# Nanobody substitutions at the surface of YbeY

The target is the bacterial endoribonuclease YbeY: MDNRCDVAGPLSDPFSSHIEKFVVSCCQEVFGKRCPVAVSIAIVDDDEIQSLNREYRDKDEPTDVLSFEDDLIIEDGTSFVGDIIVSLPYAQRDKGDKPILEYVLFLVAHGLLHLSGLDHKTDEERLQMIEKGEELVRKYAPKI

The starting nanobody, numbered sequentially along its chain, is: EVQLVESGGGLVQAGGSLRLSCVASGIMKRSIAMAWYRQPPGNERDWVATISIYAKLYADSVKGRFTVSRDNAKNTLYLQMNSLEPEDTATYYCWDKNYKIWGQGTLVTVSS

Modelled complex:
Amino acid sequence: MDNRCDVAGPLSDPFSSHIEKFVVSCCQEVFGKRCPVAVSIAIVDDDEIQSLNREYRDKDEPTDVLSFEDDLIIEDGTSFVGDIIVSLPYAQRDKGDKPILEYVLFLVAHGLLHLSGLDHKTDEERLQMIEKGEELVRKYAPKI
Amino acid sequence: EVQLVESGGGLVQAGGSLRLSCVASGIMKRSIAMAWYRQPPGNERDWVATISIYAKLYADSVKGRFTVSRDNAKNTLYLQMNSLEPEDTATYYCWDKNYKIWGQGTLVTVSS
Repeated sequence: MDNRCDVAGPLSDPFSSHIEKFVVSCCQEVFGKRCPVAVSIAIVDDDEIQSLNREYRDKDEPTDVLSFEDDLIIEDGTSFVGDIIVSLPYAQRDKGDKPILEYVLFLVAHGLLHLSGLDHKTDEERLQMIEKGEELVRKYAPKI
Repeated sequence: EVQLVESGGGLVQAGGSLRLSCVASGIMKRSIAMAWYRQPPGNERDWVATISIYAKLYADSVKGRFTVSRDNAKNTLYLQMNSLEPEDTATYYCWDKNYKIWGQGTLVTVSS
């Protein structure tokens, strides 16, 4: 039962413990029988995420979140499911009236859903993923 | 054709250090995740370490002694092995998840 989350990146403070707790709490619902899982989260700036977007997605622009899925069994049957990268400055511009932590957790939830294999090929699928991400935040976001 | 070539293996005394390299050739895009595995003589291939965009993951048996890294400009994956023990004796392989290929392996022998 040892779901794991590593939080890194130059802008991860002060969010890291909240993100870690949130992700671990989400894992059983999001990944189900694939658990136990390991997930990597990075909180970075626009320049860093733009470089990743350029290198791996051929898009030379910043974005709010990137996810890079993996399917590697490490030891003890734990599956490394991939990386989620969030730009904090981008999130700050896009959060509207929401607290920044809540919005970052929403972006992380969106990334988790992508790592689980969900995609949004249609507008309906996109709306459903947004709604699911918001539900995960309501359900599992840690209290401050 | 995508190929992985490991190097840097050899004979080393217990407590010593080695750095392994895995050079990828013929790739068009950098792989998101790469890994090191090892096969001790007469045994199955065991996972050692994985590197992804930000993750560096290690088997419990090597934590604190081994460090995985990569140089994307050189398409090279590294494994720095410190405080080597005889139980680390194995053929070491790199794995590229994107192309689903193995290298040929490089032998590490740790003498007591």

Every structure and every change in binding described here is a computational prediction, unconfirmed by experiment.

## T50I/A59N

The mutant T50I/A59N scores far below the starting design, our initial reference. In CDR2, T50 rests against target L72, and isoleucine extends that contact to I74 and F80. Nanobody A59 grazes target E75, whereas asparagine finds no stable partner. The added hydrophobic contact looks attractive, so the contacts do not explain the predicted loss.

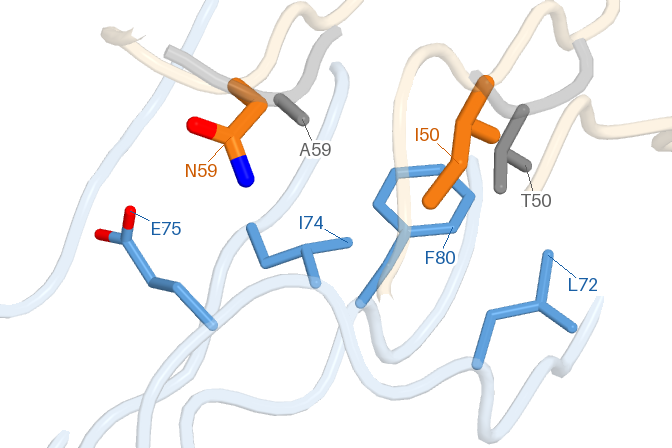
T50I/A59N beside target L72, I74, E75 and F80, with old side chains in gray, new ones in orange and target residues in blue. In every panel, a dashed line is a polar contact in that particular model; some don't hold up in repeat predictions, and the text doesn't count them.

## I32L/Y54F/A59P

I32L/Y54F/A59P is predicted to be harmful. L32 keeps the contacts with target Y56 and F68, and position 59 stays peripheral. F54 still covers target A42, V44 and I85, but lacks the tyrosine's hydrogen bond to E48 and its backbone bond to D83. Nanobody I53 also loses packing against D83, so poorer seating of CDR2 may contribute.

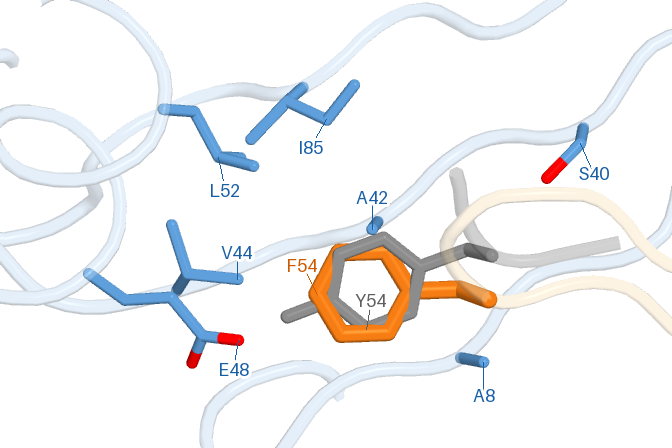
Y54F among target A42, V44, E48 and I85.

## I32Y/I53K

With I32Y/I53K there is a large predicted loss. In the reference, I53 sits among target L52, Y56, F68 and I85, with its backbone bonded to D83, while nanobody I32 shares the two aromatic rings. The mutant cannot be placed reliably. Burying a lysine charge here is probably costly, although the larger Y32 could also crowd the site.

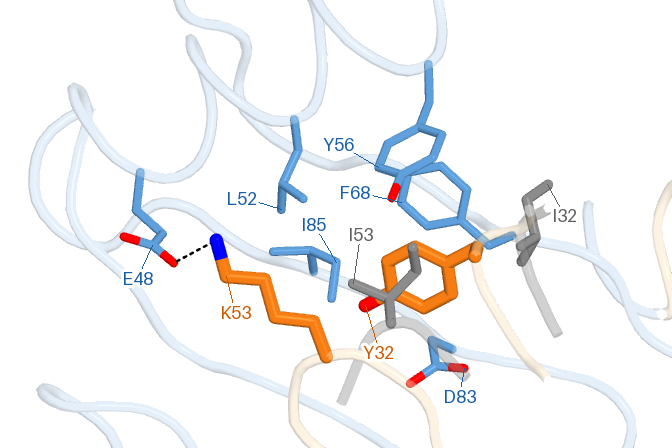
I32Y/I53K with target L52, Y56, F68, D83 and I85.

## S52G/Y54F/A55L

S52G/Y54F/A55L scores far below the reference and yields no trustworthy complex. Nanobody S52 normally hydrogen-bonds to target D83 and, like nanobody A55, leans on target F80. The substitutions remove the hydroxyls that reach target D83 and E48, add backbone flexibility and introduce bulk at 55. Any of these could unsettle the loop.

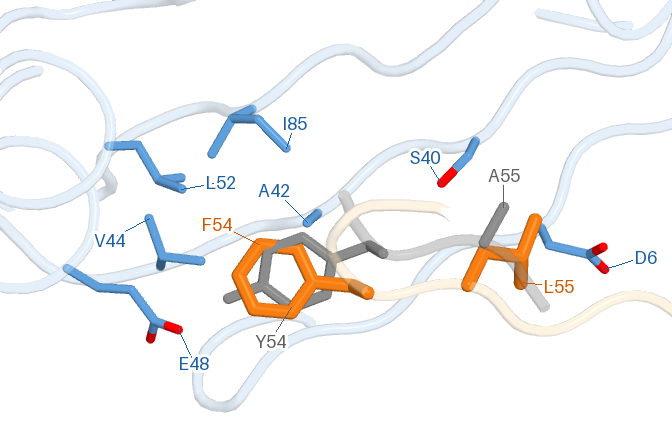
Y54F/A55L near target D6, S40, A42 and E48.

## I53Y/Y58N

I53Y/Y58N is predicted to be very harmful, and the binding mode becomes uncertain. Nanobody Y58 only brushes target E75, so suspicion falls on position 53. The hydrophobic hollow formed by target L52, Y56, F68 and I85 may not accommodate a long, rigid ring with a polar tip, though Y58N could affect the nanobody's own structure.

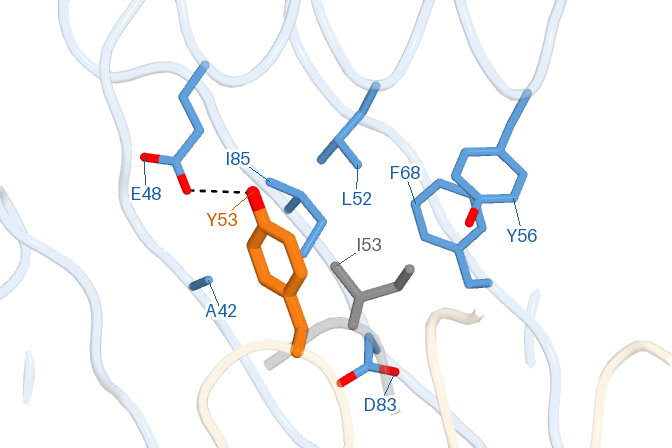
I53Y surrounded by target L52, Y56, F68 and I85.

## R30K/S52D

For R30K/S52D the result is a predicted loss. K30 preserves the arginine's salt bridge to target E55. D52 gives up the serine's contact with target F80 and replaces the hydrogen bond to D83 with a close approach of two carboxylates. That repulsion is the likelier cause.

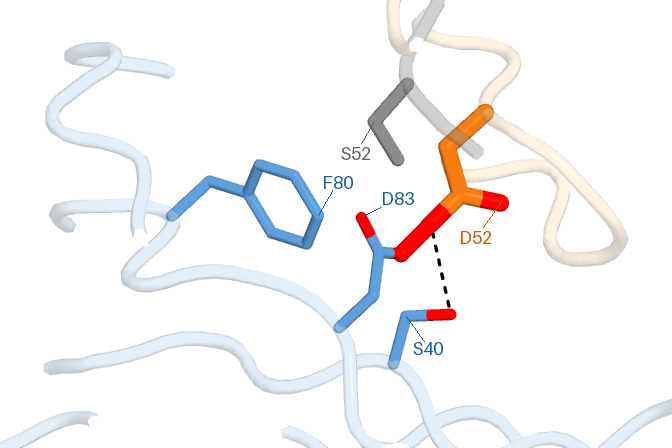
S52D beside target S40, F80 and D83.

## T50Y/A55D

T50Y/A55D scores below the reference. Y50 retains target L72, reaches F80 and hydrogen-bonds to D70. D55 leaves target F80 for a hydrogen bond to S40, but lies against the acidic D6. Nanobody I53 and L57 also lose packing against target D83 and I74, respectively. Repulsion at 55 or bulk at 50 may outweigh the new bonds.

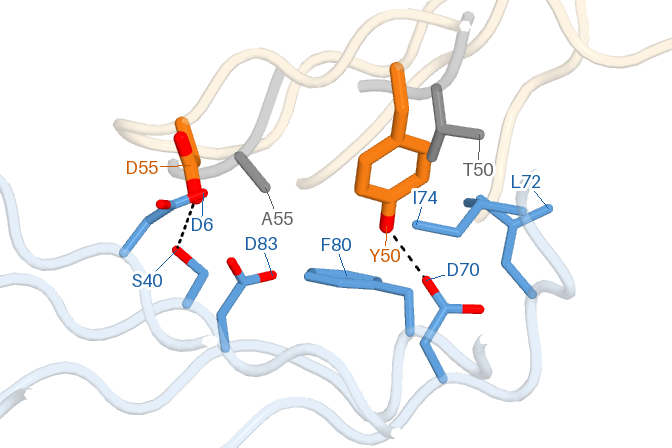
T50Y/A55D with target D6, S40, D70, L72 and F80.

## R30M/S52Y/L57K

The combination R30M/S52Y/L57K is predicted to be harmful. M30 loses the salt bridge to target E55. Y52 spreads over target D70, L72 and F80 but forfeits the D83 hydrogen bond. K57 trades target I74 for a salt bridge to D6, which brings it near the positive R4. As with S52D, the serine's bond is missing, but the three effects cannot be separated.

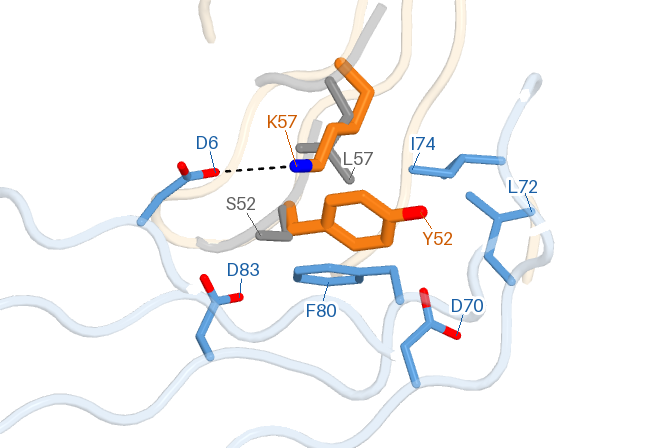
S52Y/L57K near target D6, D70, L72, F80 and D83.

## I32M/L57Y

I32M/L57Y is predicted to be harmless, with no gain to carry forward. M32 meets target Y56 and F68 as isoleucine does. Y57 keeps target I74 and F80, extends to R4 and A38, and hydrogen-bonds to D6. There seems to be room for a ring here, although nanobody I53 loses target L52 and nanobody A55 loses target F80, perhaps offsetting the additions.

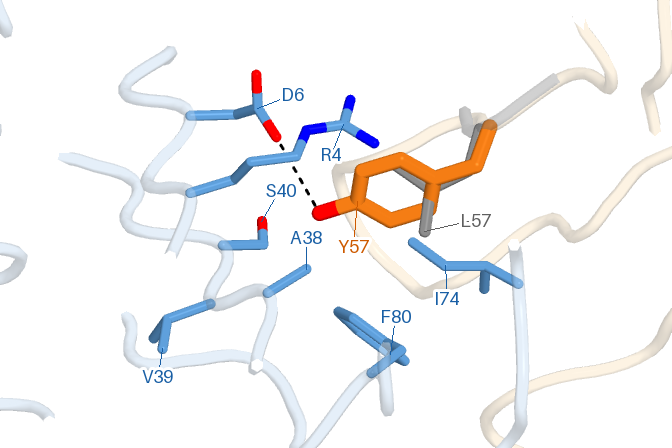
L57Y among target R4, D6, A38, I74 and F80.

## R30N/Y58K

R30N/Y58K scores below the reference. N30 hydrogen-bonds to target E55 and rests on Y56, but is uncharged and cannot keep the salt bridge. K58, like the tyrosine, only skims target E75. The cost may lie in the missing charge pair or in the tyrosine's role within the nanobody; the contacts leave this open.

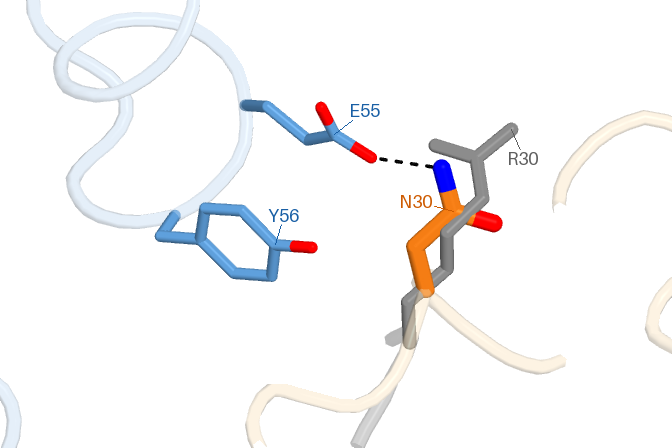
R30N beside target E55 and Y56.

## S52P/L57Y

S52P/L57Y gives a predicted loss. P52 still touches target F80 but has no hydroxyl to offer D83. Y57 adds target A38 to the leucine's contacts, this time without bonding to D6. Since L57Y is tolerated alongside I32M, proline is the probable liability, through the missing bond or its constrained backbone.

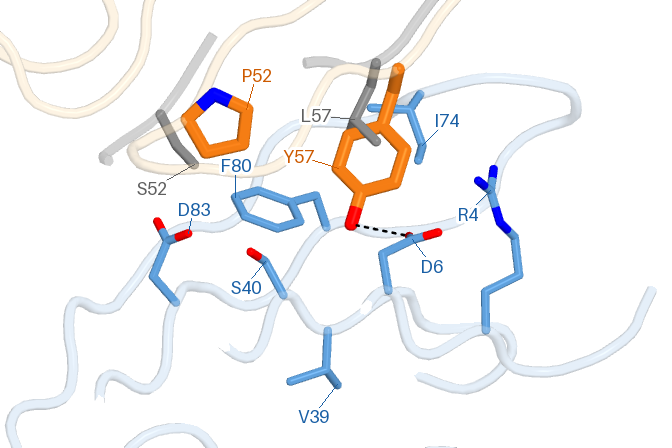
S52P/L57Y with target D6, I74, F80 and D83.

## S31R/Y54L/L57F

The mutant S31R/Y54L/L57F is predicted to be harmful. Position 31 stays at the fringe of target Y56, and F57 adds target A38 to I74 and F80. L54 keeps target A42 and I85 but shifts from V44 toward S40, I41 and D83, losing both of the tyrosine's hydrogen bonds. Nanobody R30 also loses its salt bridge, and I53 its packing against target L52 and D83, suggesting that the loops sit less snugly.

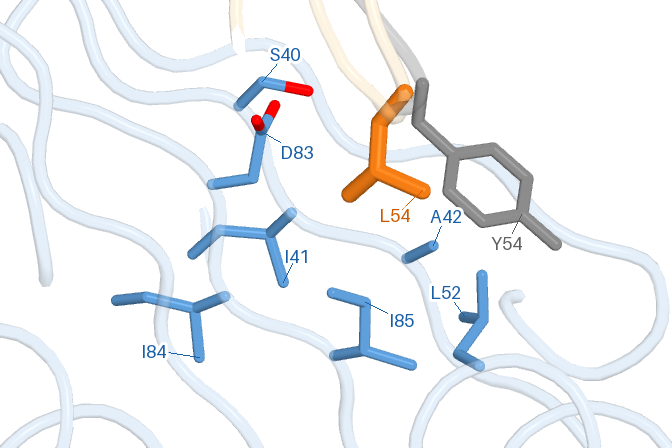
Y54L among target S40, I41, A42, D83 and I85.

## R30D/Y54A/K97N

R30D/Y54A/K97N scores above the reference and replaces it, so all three substitutions are carried forward. A54 gives up the ring's hydrophobic contacts and its bond to target E48. Unlike F54 and L54, however, it keeps the backbone bond to target D83, and it adds another to S40. A small side chain may let the loop settle against these strands.

In CDR3, K97 hardly engages target D70 and D71, whereas N97 hydrogen-bonds to D70 and lies against L72. D30 gains contact with target Y56 but turns the E55 salt bridge into a pair of like charges, so the predicted gain may come despite it.

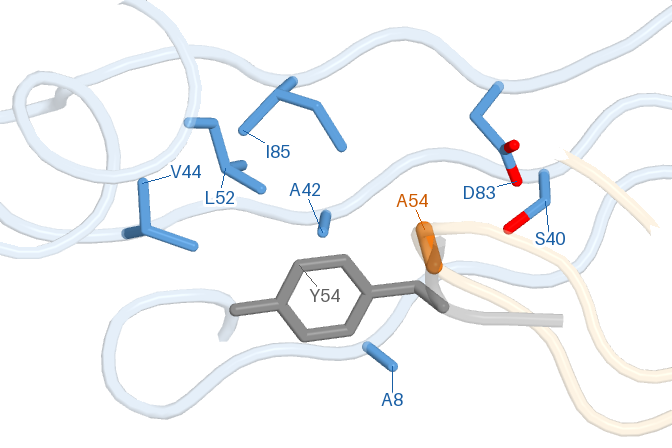
Y54A with target S40, A42, V44, D83 and I85.

## I32T/L57W

I32T/L57W is predicted to be helpful and becomes the new reference. T32 preserves the packing against target Y56 and F68 while adding a hydrogen bond to D70. L57, by now touching only target F80, gives way to an indole that spans R4, D6, A38, I74 and F80. Nanobody framework residue N72 also gains a bond to target E55. Both substitutions add contacts without sacrificing old ones, and either could be responsible.

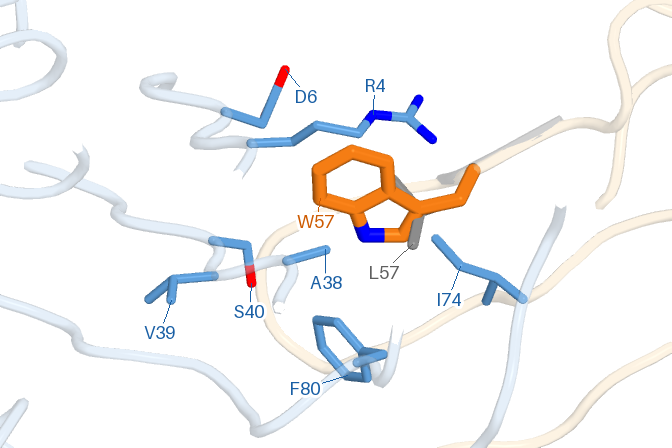
L57W among target R4, D6, A38, I74 and F80.

## A33R/A54T

A33R/A54T brings a large predicted loss, with no dependable placement of the nanobody. In the reference, A54 fits against target S40 and D83, its backbone bonded to the latter, and a branched threonine might wedge them apart. Nanobody A33 only grazes target D70. An arginine could in principle pair with that acid, but its bulk might be just as disruptive.

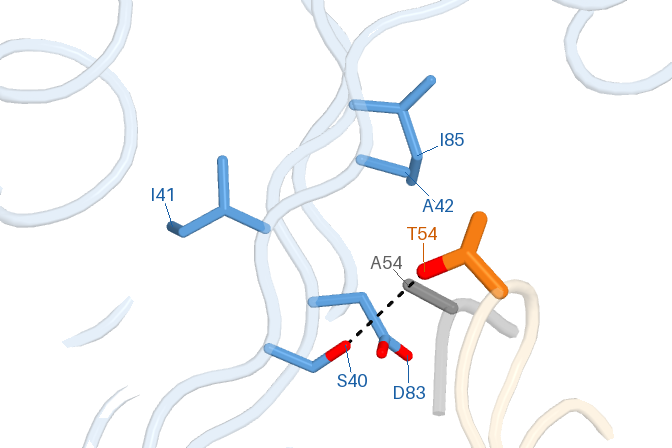
A54T beside target S40, A42, D83 and I85.

## D30S/A59S

D30S/A59S scores about level with the reference and is not retained. S30 keeps the contact with target Y56 and exchanges the like-charge approach to E55 for a hydrogen bond. Position 59 remains marginal to target E75. Removing the repulsion has little apparent effect, perhaps because water screens the charges here.

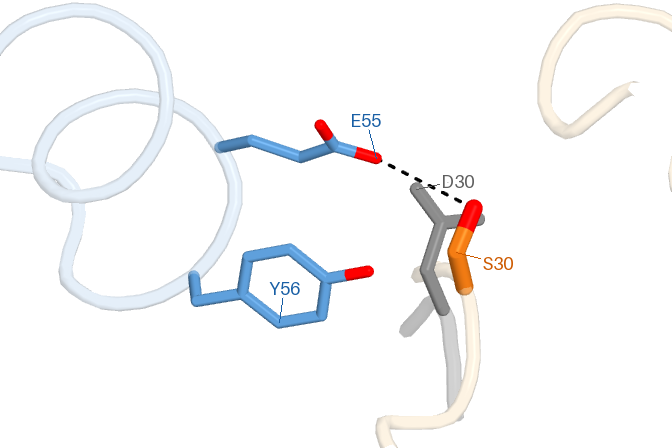
D30S next to target E55 and Y56.

## A55S/K56G

A55S/K56G gives a predicted gain, and both substitutions are kept. S55 maintains the alanine's contact with target D6 and hydrogen-bonds to S40, as D55 does, but without a negative charge. Nanobody position 56 has no lasting target contact as either lysine or glycine, though glycine may ease the loop's turn. Elsewhere, nanobody S31 gains a backbone bond to target Y56, and nanobody D30 and A54 gain packing against target E55 and A42. Nanobody T50 and W57 lose target L72 and I74, respectively, consistent with a small shift in seating.

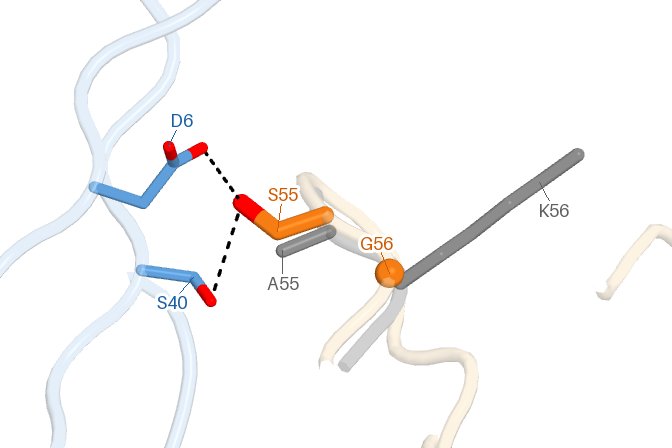
A55S/K56G with target D6 and S40.

## The final design and what YbeY favors

The best design combines R30D/I32T/Y54A/A55S/K56G/L57W/K97N. It scores far above the start, and its interface is predicted with confidence.

Its sequence is: EVQLVESGGGLVQAGGSLRLSCVASGIMKDSTAMAWYRQPPGNERDWVATISIASGWYADSVKGRFTVSRDNAKNTLYLQMNSLEPEDTATYYCWDNNYKIWGQGTLVTVSS

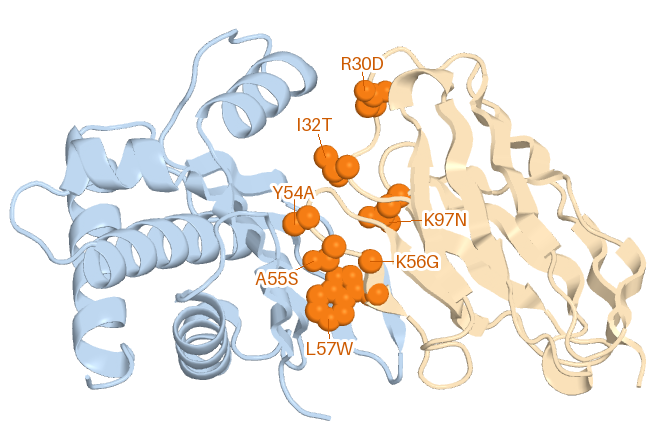
The whole final complex, with the target in pale blue, the nanobody in pale orange and side chains that differ from the start as orange spheres.

The predictions favor a compact CDR2 anchored on target D83, which bonds to the side chain of nanobody S52 and the backbone of I53 and A54. That means serine at 52, a branched hydrophobe at 53 for the hollow between target L52, Y56, F68 and I85, and a small residue at 54. At 55, a small neutral hydroxyl suits target S40. Position 57 has room for a broad aromatic: in the final model, tryptophan covers target R4, C5, D6, A38, V39 and F80 and hydrogen-bonds to S40.

Around this core, short polar side chains at nanobody 32 and 97 reach target D70 while packing against neighboring hydrophobic residues. Framework W47 and D60 meet the target strand carrying I74 and E75, and position 30 appears not to need a salt bridge.

The predictions disfavor replacing nanobody S52, placing a charge or ring at 53, and bringing acids up to target D83 or D6. Mutants with phenylalanine, leucine or threonine at 54, or more bulk at 50, also fare poorly. Because the substitutions come in groups, these preferences are inferences, but they suggest that extra contact is most useful when the hydrogen bonds to target D83 stay intact.